Target sequence: MHEYSIVQALIEQCESLAQEHRACQVSKVSVKVGQLSGVEPYLLQTAFEAFKKTSEVCRRAELDMQIQAVEVFCLGCGETNRLSEHHYVCPACQSDRVTITDGKEMFLMQLEMA
Starting binder sequence: QKKILFFFQPLFSGSGEAIRRLAERLMREYEEAAKEADEEEQKELSQRYQKRFKEEKRRILLKQ

Here is the predicted structure of the unmutated complex.
Amino acid sequence: MHEYSIVQALIEQCESLAQEHRACQVSKVSVKVGQLSGVEPYLLQTAFEAFKKTSEVCRRAELDMQIQAVEVFCLGCGETNRLSEHHYVCPACQSDRVTITDGKEMFLMQLEMA
Amino acid sequence: QKKILFFFQPLFSGSGEAIRRLAERLMREYEEAAKEADEEEQKELSQRYQKRFKEEKRRILLKQ
Repeated sequence: MHEYSIVQALIEQCESLAQEHRACQVSKVSVKVGQLSGVEPYLLQTAFEAFKKTSEVCRRAELDMQIQAVEVFCLGCGETNRLSEHHYVCPACQSDRVTITDGKEMFLMQLEMA
Repeated sequence: QKKILFFFQPLFSGSGEAIRRLAERLMREYEEAAKEADEEEQKELSQRYQKRFKEEKRRILLKQ
């Protein structure tokens, strides 16, 4: 289960960070999930709710997800655009010379702890 | 209650070494800037550093 493994690693990281900063509880975990990351938000949320119960530090934590659309930079005209489809052309100038600059990864963006 | 902000990539979604080093550097800079900050200042700093990560990541990716 891909999302199960991701959540296990996320919780371990949260525990390590809490220990490093001498915090007893993590209250909020903010992640950014790219649409091309291969991570399904519903499965990630479900896995988080299940696995957090095994962690004294994370058991009451809330997972906050931001879904990040694919963003591209056009090498033809220099514009940054969001793409809602898998047609990777610049909507401004129709160039197919685009570089994906966001939406491929999942990040831990922010942690709240005490 | 102190809030602490971190930027990293998940183990299963690969990123280049340069992006990982950027995230570590910005996390350390954030921790120093937020050392004496209250909760509202920490939220403002977090937003600035998240924006800065996005901008600097973009520069790395465009260098190829």

The target is HypA, a hydrogenase maturation factor from Piscirickettsiaceae, which helps deliver nickel to hydrogenase enzymes; the sequence may be one domain of it. The binder is a 64-residue minibinder. Every structure and every change in binding described here is a computer model's prediction, not a laboratory observation.

The site centers on a target strand running from Glu105 to Ala114, rich in Phe, Leu and Met, with the acidic Asp102 and Glu105 near one end. Helix residues such as Ile6, Leu17 and His21 lie close by. In the starting design, the binder's first strand (around Ile4) and second strand (around Phe12), with the loop between them, meet this surface. Its second helix adds Phe53 against the target's Phe107, and Lys54 and Lys57 facing target acids.

Each round tries its change on the current lead, the best design so far.

## Round 1: position 9

Q: Gln9 sits on the binder's second strand. Determine whether predicted binding rises after glutamine 9 to leucine.

A: No, it stays about flat, and the starting design remains the current lead. Gln9 only grazes the target's Met106 and Phe107, and Leu9 touches Phe107 and Leu108 just as lightly. With so little contact either way, a greasier side chain probably has little to gain.

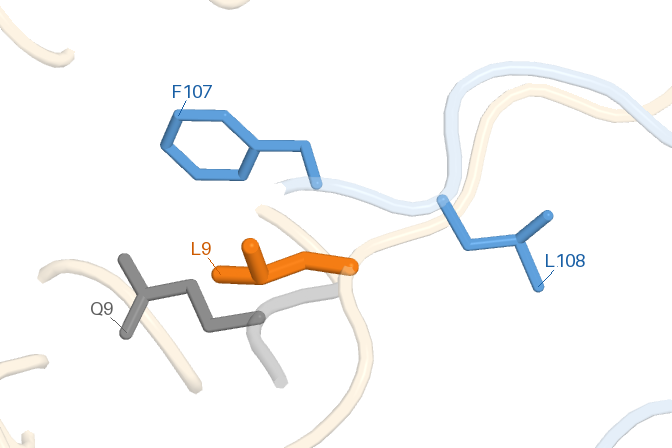
Close-up of glutamine 9 to leucine, old side chain gray, new one orange, and target residues Phe107 and Leu108 blue. Each close-up shows one of several predicted models, with close polar atoms joined by dashes; some don't hold up in repeat predictions, and the text doesn't count them.

## Round 2: position 8

Q: Phe8 sits in the loop between the binder's strands. Would phenylalanine 8 to tryptophan strengthen how the binder is predicted to grip the target?

A: No, it weakens the predicted grip, and the change is dropped. Phe8 rests against the target's Leu108, whereas Trp8 moves to Met109. Elsewhere, binder Lys54 loses its salt bridge with target Asp102. Tryptophan's extra bulk may be hard to fit here.

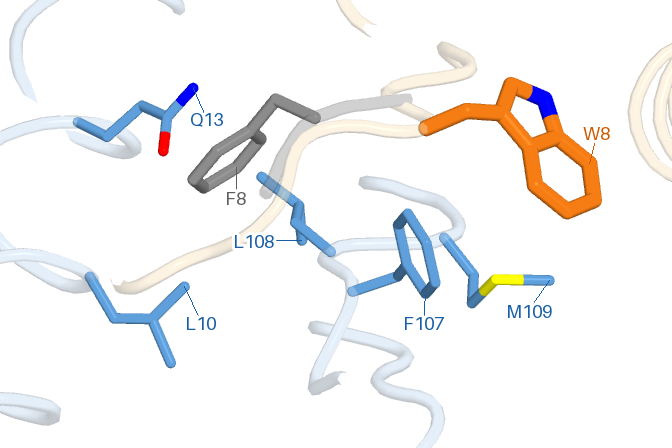
Close-up of phenylalanine 8 to tryptophan, with target residues Leu10, Gln13, Phe107, Leu108 and Met109.

## Round 3: position 7

Q: Phe7 is the neighboring loop residue. I would like to ask, if you don't mind, whether phenylalanine 7 to serine is bad news for the binder's predicted binding.

A: No, it's good news: predicted binding improves, and the Ser7 design becomes the current lead. Phe7 lies against the target's Met109. Ser7 lies against Leu108 instead, and its backbone hydrogen-bonds with the backbone of Met109. A small side chain may let the loop settle closer to the target strand.

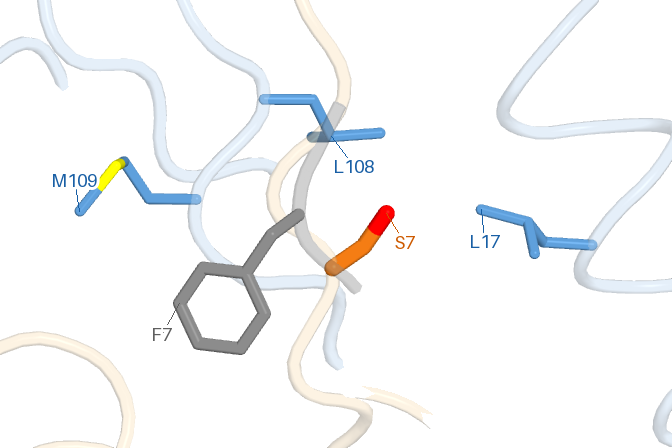
Close-up of phenylalanine 7 to serine, with target residues Leu17, Leu108 and Met109.

## Round 4: position 53

Q: Phe53 is on the binder's second helix. Determine whether predicted binding rises after phenylalanine 53 to tyrosine.

A: No, it falls a long way, and the current lead stands. Phe53 sits firmly against the target's Phe107, but Tyr53 hardly meets it. Lys54 also loses its salt bridge with target Asp102, and Arg58 its contact with Thr101. The likely cost is a polar hydroxyl added to a greasy, ring-to-ring contact.

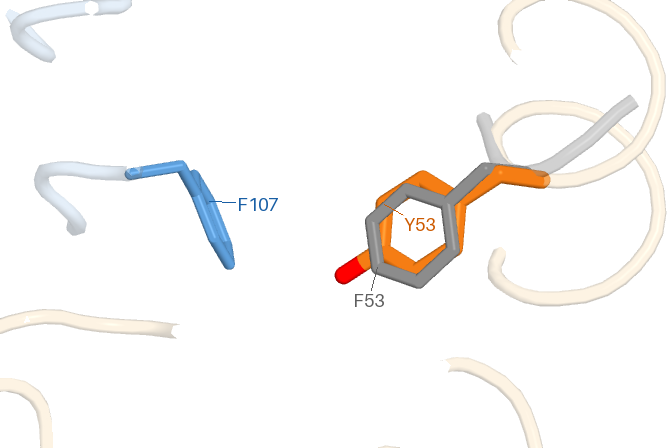
Close-up of phenylalanine 53 to tyrosine, with target residue Phe107.

## Round 5: position 5

Q: Leu5 is on the binder's first strand. Would leucine 5 to aspartate strengthen the predicted grip on the target?

A: No, it weakens it greatly, and the change is not kept. Leu5 nestles against the target's Leu17, His21 and Met113, while its backbone bonds with that of Leu111. With Asp5 the model cannot settle on a reliable placement, so no new contacts can be read. A negative charge probably sits poorly in this largely apolar spot.

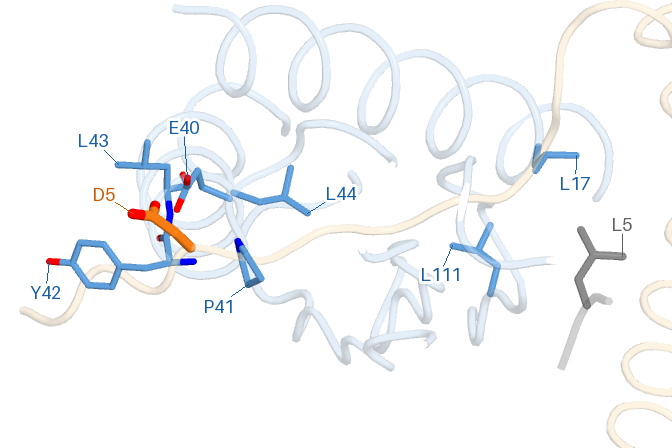
Close-up of leucine 5 to aspartate, the variant laid onto the earlier design's pose, with target residues including Leu17, Tyr42, Leu43 and Leu111.

## Round 6: position 5 again

Q: I would like to ask, if you don't mind, whether leucine 5 to arginine is bad news for predicted binding.

A: Yes, it's very bad news, and the lead is unchanged. Arg5 keeps the backbone bond with the target's Leu111 but loses Leu5's side-chain contacts with Leu17, His21 and Met113. The whole pose shifts, and Lys54 loses its salt bridge with Asp102. Charge of either sign seems unwelcome here.

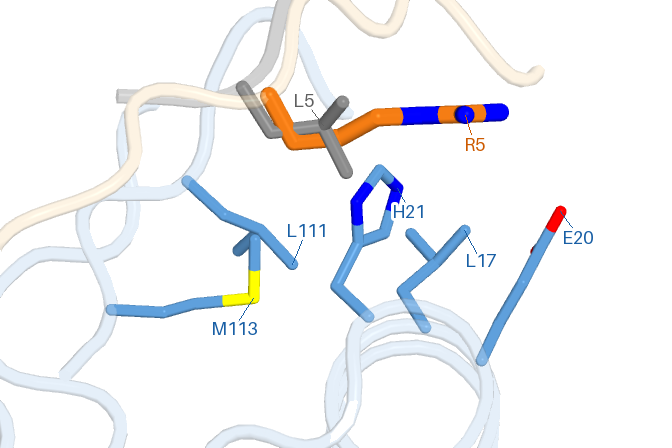
Close-up of leucine 5 to arginine, with target residues Leu17, Glu20, His21, Leu111 and Met113.

## Round 7: position 61

Q: Leu61 lies near the end of the binder's second helix. Determine whether predicted binding rises after leucine 61 to phenylalanine.

A: No, it falls, and Leu61 stays. Both side chains rest against the target's Thr101, so the losses are next door: Lys57 gives up its salt bridge with Glu105, and Leu62 its contact with Thr99. The larger ring may be crowding its neighbors.

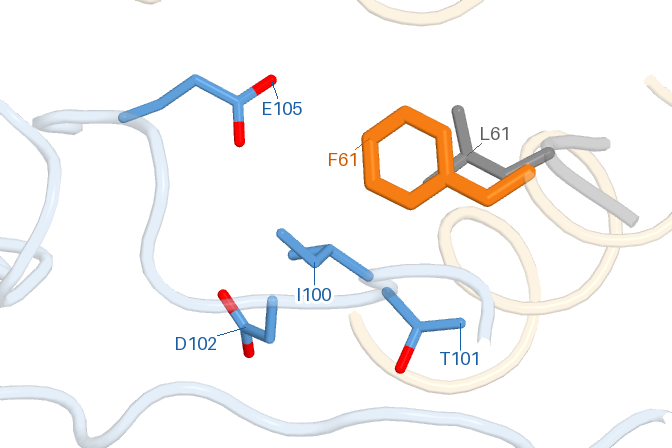
Close-up of leucine 61 to phenylalanine, with target residues Ile100, Thr101, Asp102 and Glu105.

## Round 8: positions 10 and 12

Q: Two second-strand residues change together. Would proline 10 to leucine with phenylalanine 12 to tyrosine strengthen the predicted grip?

A: Yes, it strengthens predicted binding, and the pair joins the current lead. Pro10 touches the target's Phe107; Leu10 touches Phe107 and Glu105. Tyr12 keeps Phe12's contacts with Ile6, Ser37 and Val39, loses the one with His2, and gains a backbone bond with Met106. Leucine, unlike proline, has a backbone NH to offer, which may help the strand pair. The two changes are never separated, so neither earns the credit alone.

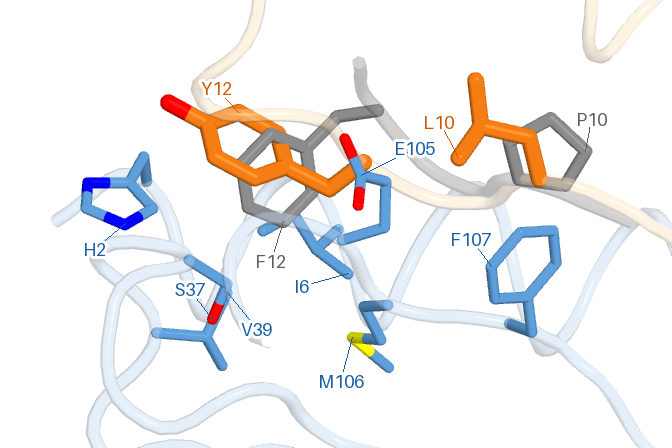
Close-up of proline 10 to leucine and phenylalanine 12 to tyrosine, with target residues His2, Ile6, Ser37, Val39, Glu105, Met106 and Phe107.

## Round 9: position 5 once more

Q: I would like to ask, if you don't mind, whether leucine 5 to tyrosine is bad news for predicted binding.

A: No, it's good news: predicted binding improves, and Tyr5 enters the current lead. Tyr5 rests against the target's Leu17 and Leu111 and keeps the backbone bond with Leu111, though Leu5's contacts with His21 and Met113 go. Phe8 gains a backbone bond with Leu108. Tyrosine brings a broad, uncharged ring, which may be why it succeeds where aspartate and arginine do not.

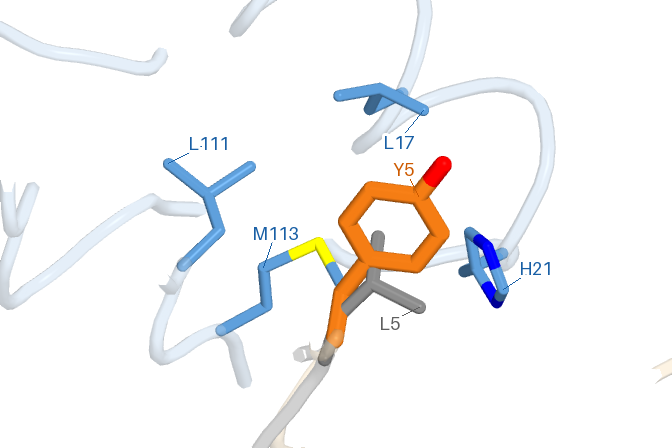
Close-up of leucine 5 to tyrosine, with target residues Leu17, His21, Leu111 and Met113.

## Round 10: position 9 again

Q: Determine whether predicted binding rises after glutamine 9 to isoleucine.

A: No, it stays about level, and Gln9 remains. Ile9 keeps the backbone bond with the target's Leu108 and adds side-chain contacts with Gln13 and Leu108. In exchange, Phe8 loses its own backbone bond with Leu108, and Ser7 its contact there. Gains and losses may simply cancel.

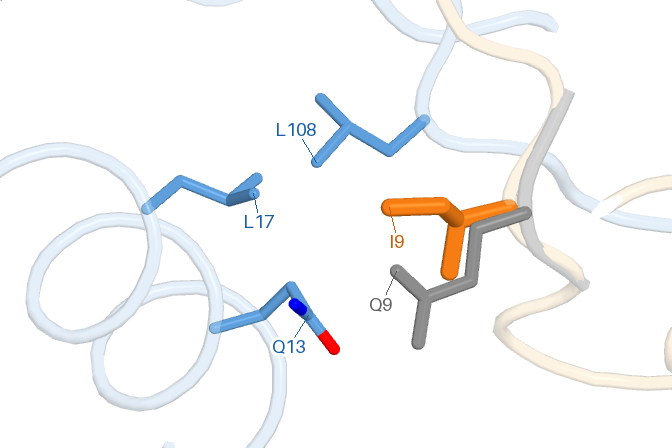
Close-up of glutamine 9 to isoleucine, with target residues Gln13, Leu17 and Leu108.

## Round 11: position 6

Q: Phe6 is on the binder's first strand. Would phenylalanine 6 to tyrosine strengthen the predicted grip?

A: No, predicted binding stays roughly where it was, and the lead does not change. Either ring lies against the target's Gln110. Beside a polar residue, an added hydroxyl probably matters little.

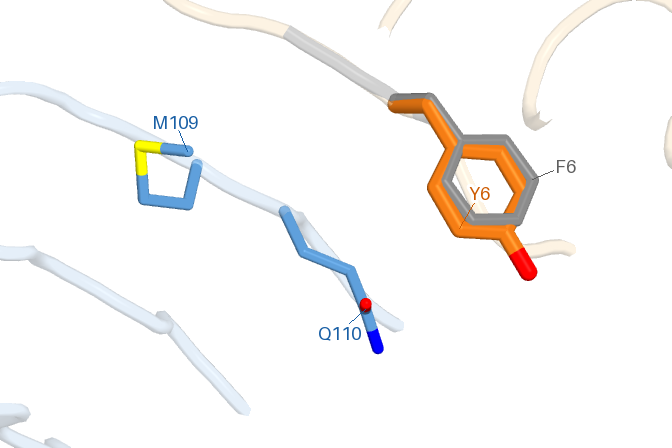
Close-up of phenylalanine 6 to tyrosine, with target residues Met109 and Gln110.

## Round 12: position 46

Q: Ser46 is on the binder's second helix. I would like to ask, if you don't mind, whether serine 46 to arginine is bad news for predicted binding.

A: Yes, it's very bad news, and Ser46 stays. Ser46 has no steady contact with the target in the current lead, and the model finds no trustworthy placement for Arg46. The contacts therefore don't explain the drop.

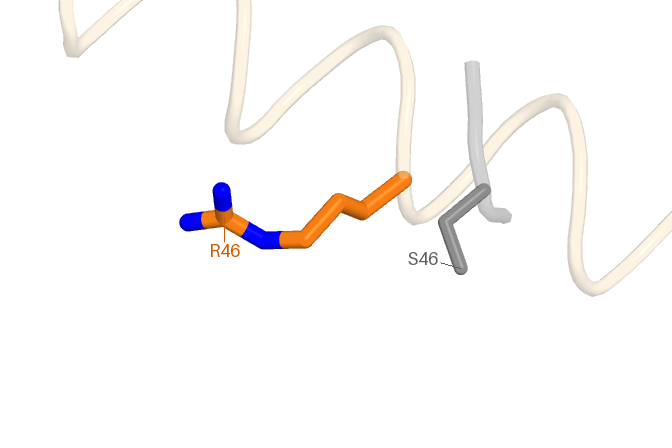
Close-up of serine 46 to arginine, with no target residue close enough to be drawn.

## Round 13: positions 9 and 30

Q: Tyr30 is on the binder's first helix. Determine whether predicted binding rises after glutamine 9 to isoleucine with tyrosine 30 to phenylalanine.

A: No, it falls, and neither change is kept. Ile9 makes the same contacts as in round 10, where it left predicted binding flat by itself. Residue 30 has no steady target contact before or after. Lys2 does lose a salt bridge with the target's Glu112, but the contacts don't show why the pair does worse.

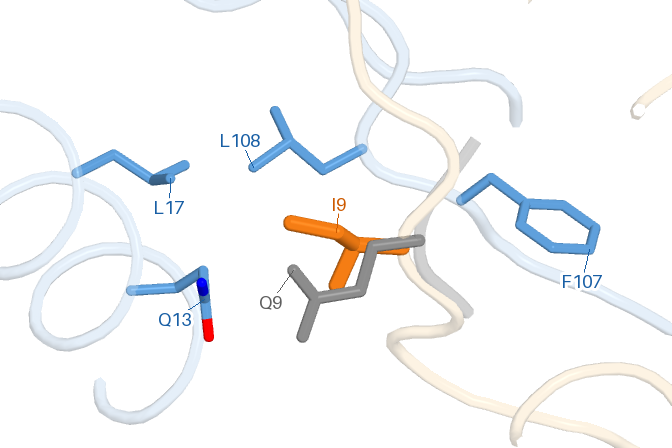
Close-up of glutamine 9 to isoleucine from this pair, with target residues Gln13, Leu17, Phe107 and Leu108.

## Round 14: positions 5 and 57

Q: Lys57 is on the binder's second helix. Would tyrosine 5 to methionine with lysine 57 to glutamate strengthen the predicted grip?

A: No, it weakens it greatly, and the lead holds. Met5 keeps the backbone bond with the target's Leu111 but trades Leu17 for His21 and Met113. Lys57 has salt bridges with Asp102 and Glu105 and a hydrogen bond to the backbone of Thr101; Glu57 loses them all and sits near Glu105. Like charges repel, a probable cost, but this round alone cannot divide the blame.

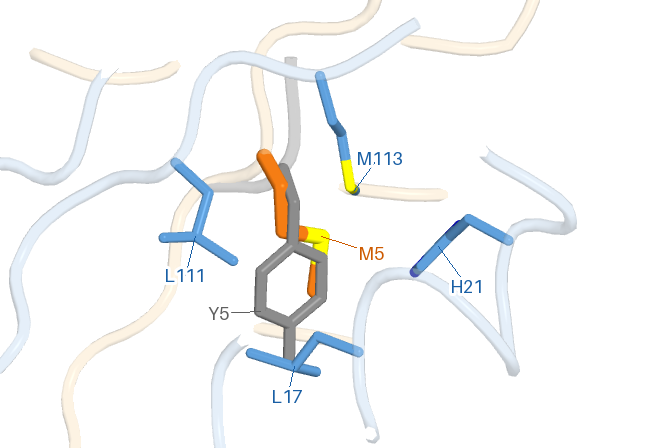
Close-up of tyrosine 5 to methionine from this pair, with target residues Leu17, His21, Leu111 and Met113.

## Round 15: position 57 alone

Q: I would like to ask, if you don't mind, whether lysine 57 to glutamate is bad news for predicted binding.

A: Yes, it's very bad news, and Lys57 stays. The same salt bridges and hydrogen bond vanish, Glu57 again sits near the target's Glu105, and Leu61 loses its contact with Thr101. Reversing the charge beside target acids is the likely reason. This change is damaging without Met5, whose own effect remains unknown.

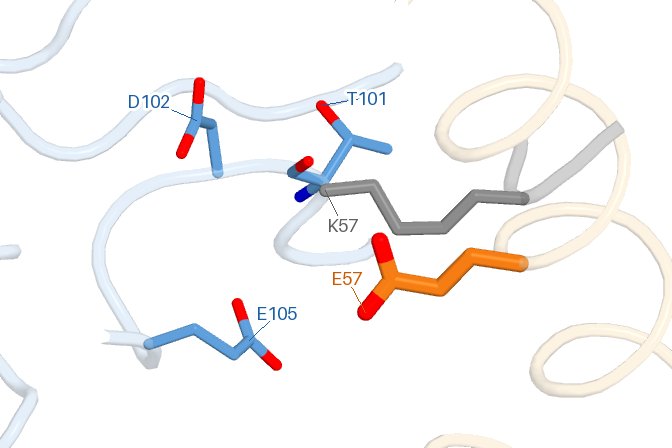
Close-up of lysine 57 to glutamate, with target residues Thr101, Asp102 and Glu105.

## Round 16: position 4

Q: Ile4 is on the binder's first strand. Determine whether predicted binding rises after isoleucine 4 to leucine.

A: No, it falls, and Ile4 stays. Ile4 lies against the target's Gln110, while Leu4 turns up against Glu112. Phe8 also loses its backbone bond with Leu108. The two side chains are alike in size and greasiness, so the contacts only partly explain the result.

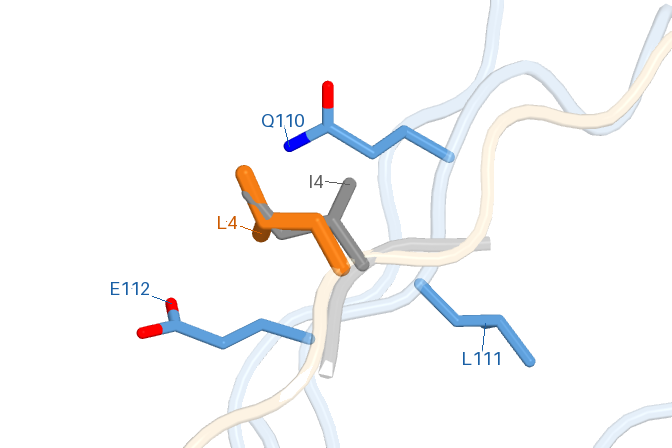
Close-up of isoleucine 4 to leucine, with target residues Gln110, Leu111 and Glu112.

## The final design

The overall best is the lead from round 9, carrying Tyr5, Ser7, Leu10 and Tyr12. It is predicted to bind far better than the starting design.

Final binder sequence: QKKIYFSFQLLYSGSGEAIRRLAERLMREYEEAAKEADEEEQKELSQRYQKRFKEEKRRILLKQ

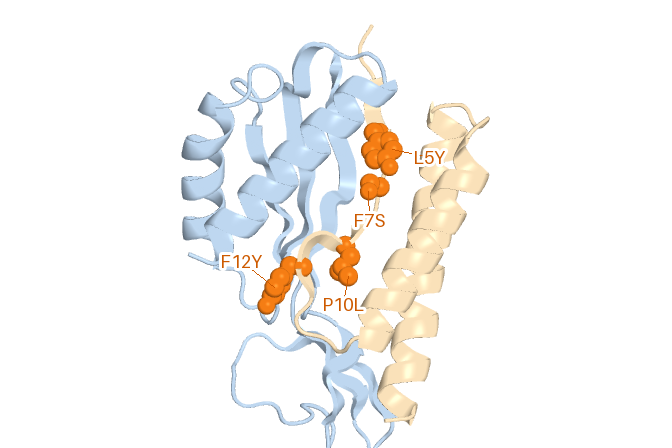
The whole final complex, target pale blue and binder pale orange, with the side chains that differ from the start shown as orange spheres.

## What this target wants from a binder

Along the target's strand from Glu105 to Met113, the predictions favor a binder strand pair held by backbone hydrogen bonds. Position 5 wants a large, uncharged side chain: tyrosine beats leucine, and aspartate and arginine both fail badly. At position 4, isoleucine is preferred to leucine. In the loop, small serine suits position 7, and phenylalanine suits position 8 better than tryptophan. Leucine 10 and tyrosine 12 are favored as a pair, their separate shares unknown. Positions 6 and 9 tolerate the changes tried alone.

On the second helix, position 53 wants a purely greasy ring against Phe107, and position 61 prefers leucine to the larger phenylalanine. Position 57 needs a positive charge facing Asp102 and Glu105; Lys54 and Arg58 also make polar contacts with the target, though neither is tested.

What the predictions advise against is charge at position 5, a negative charge at position 57, extra bulk at positions 8 and 61, and arginine at position 46, though that last warning comes without an explanation from the contacts.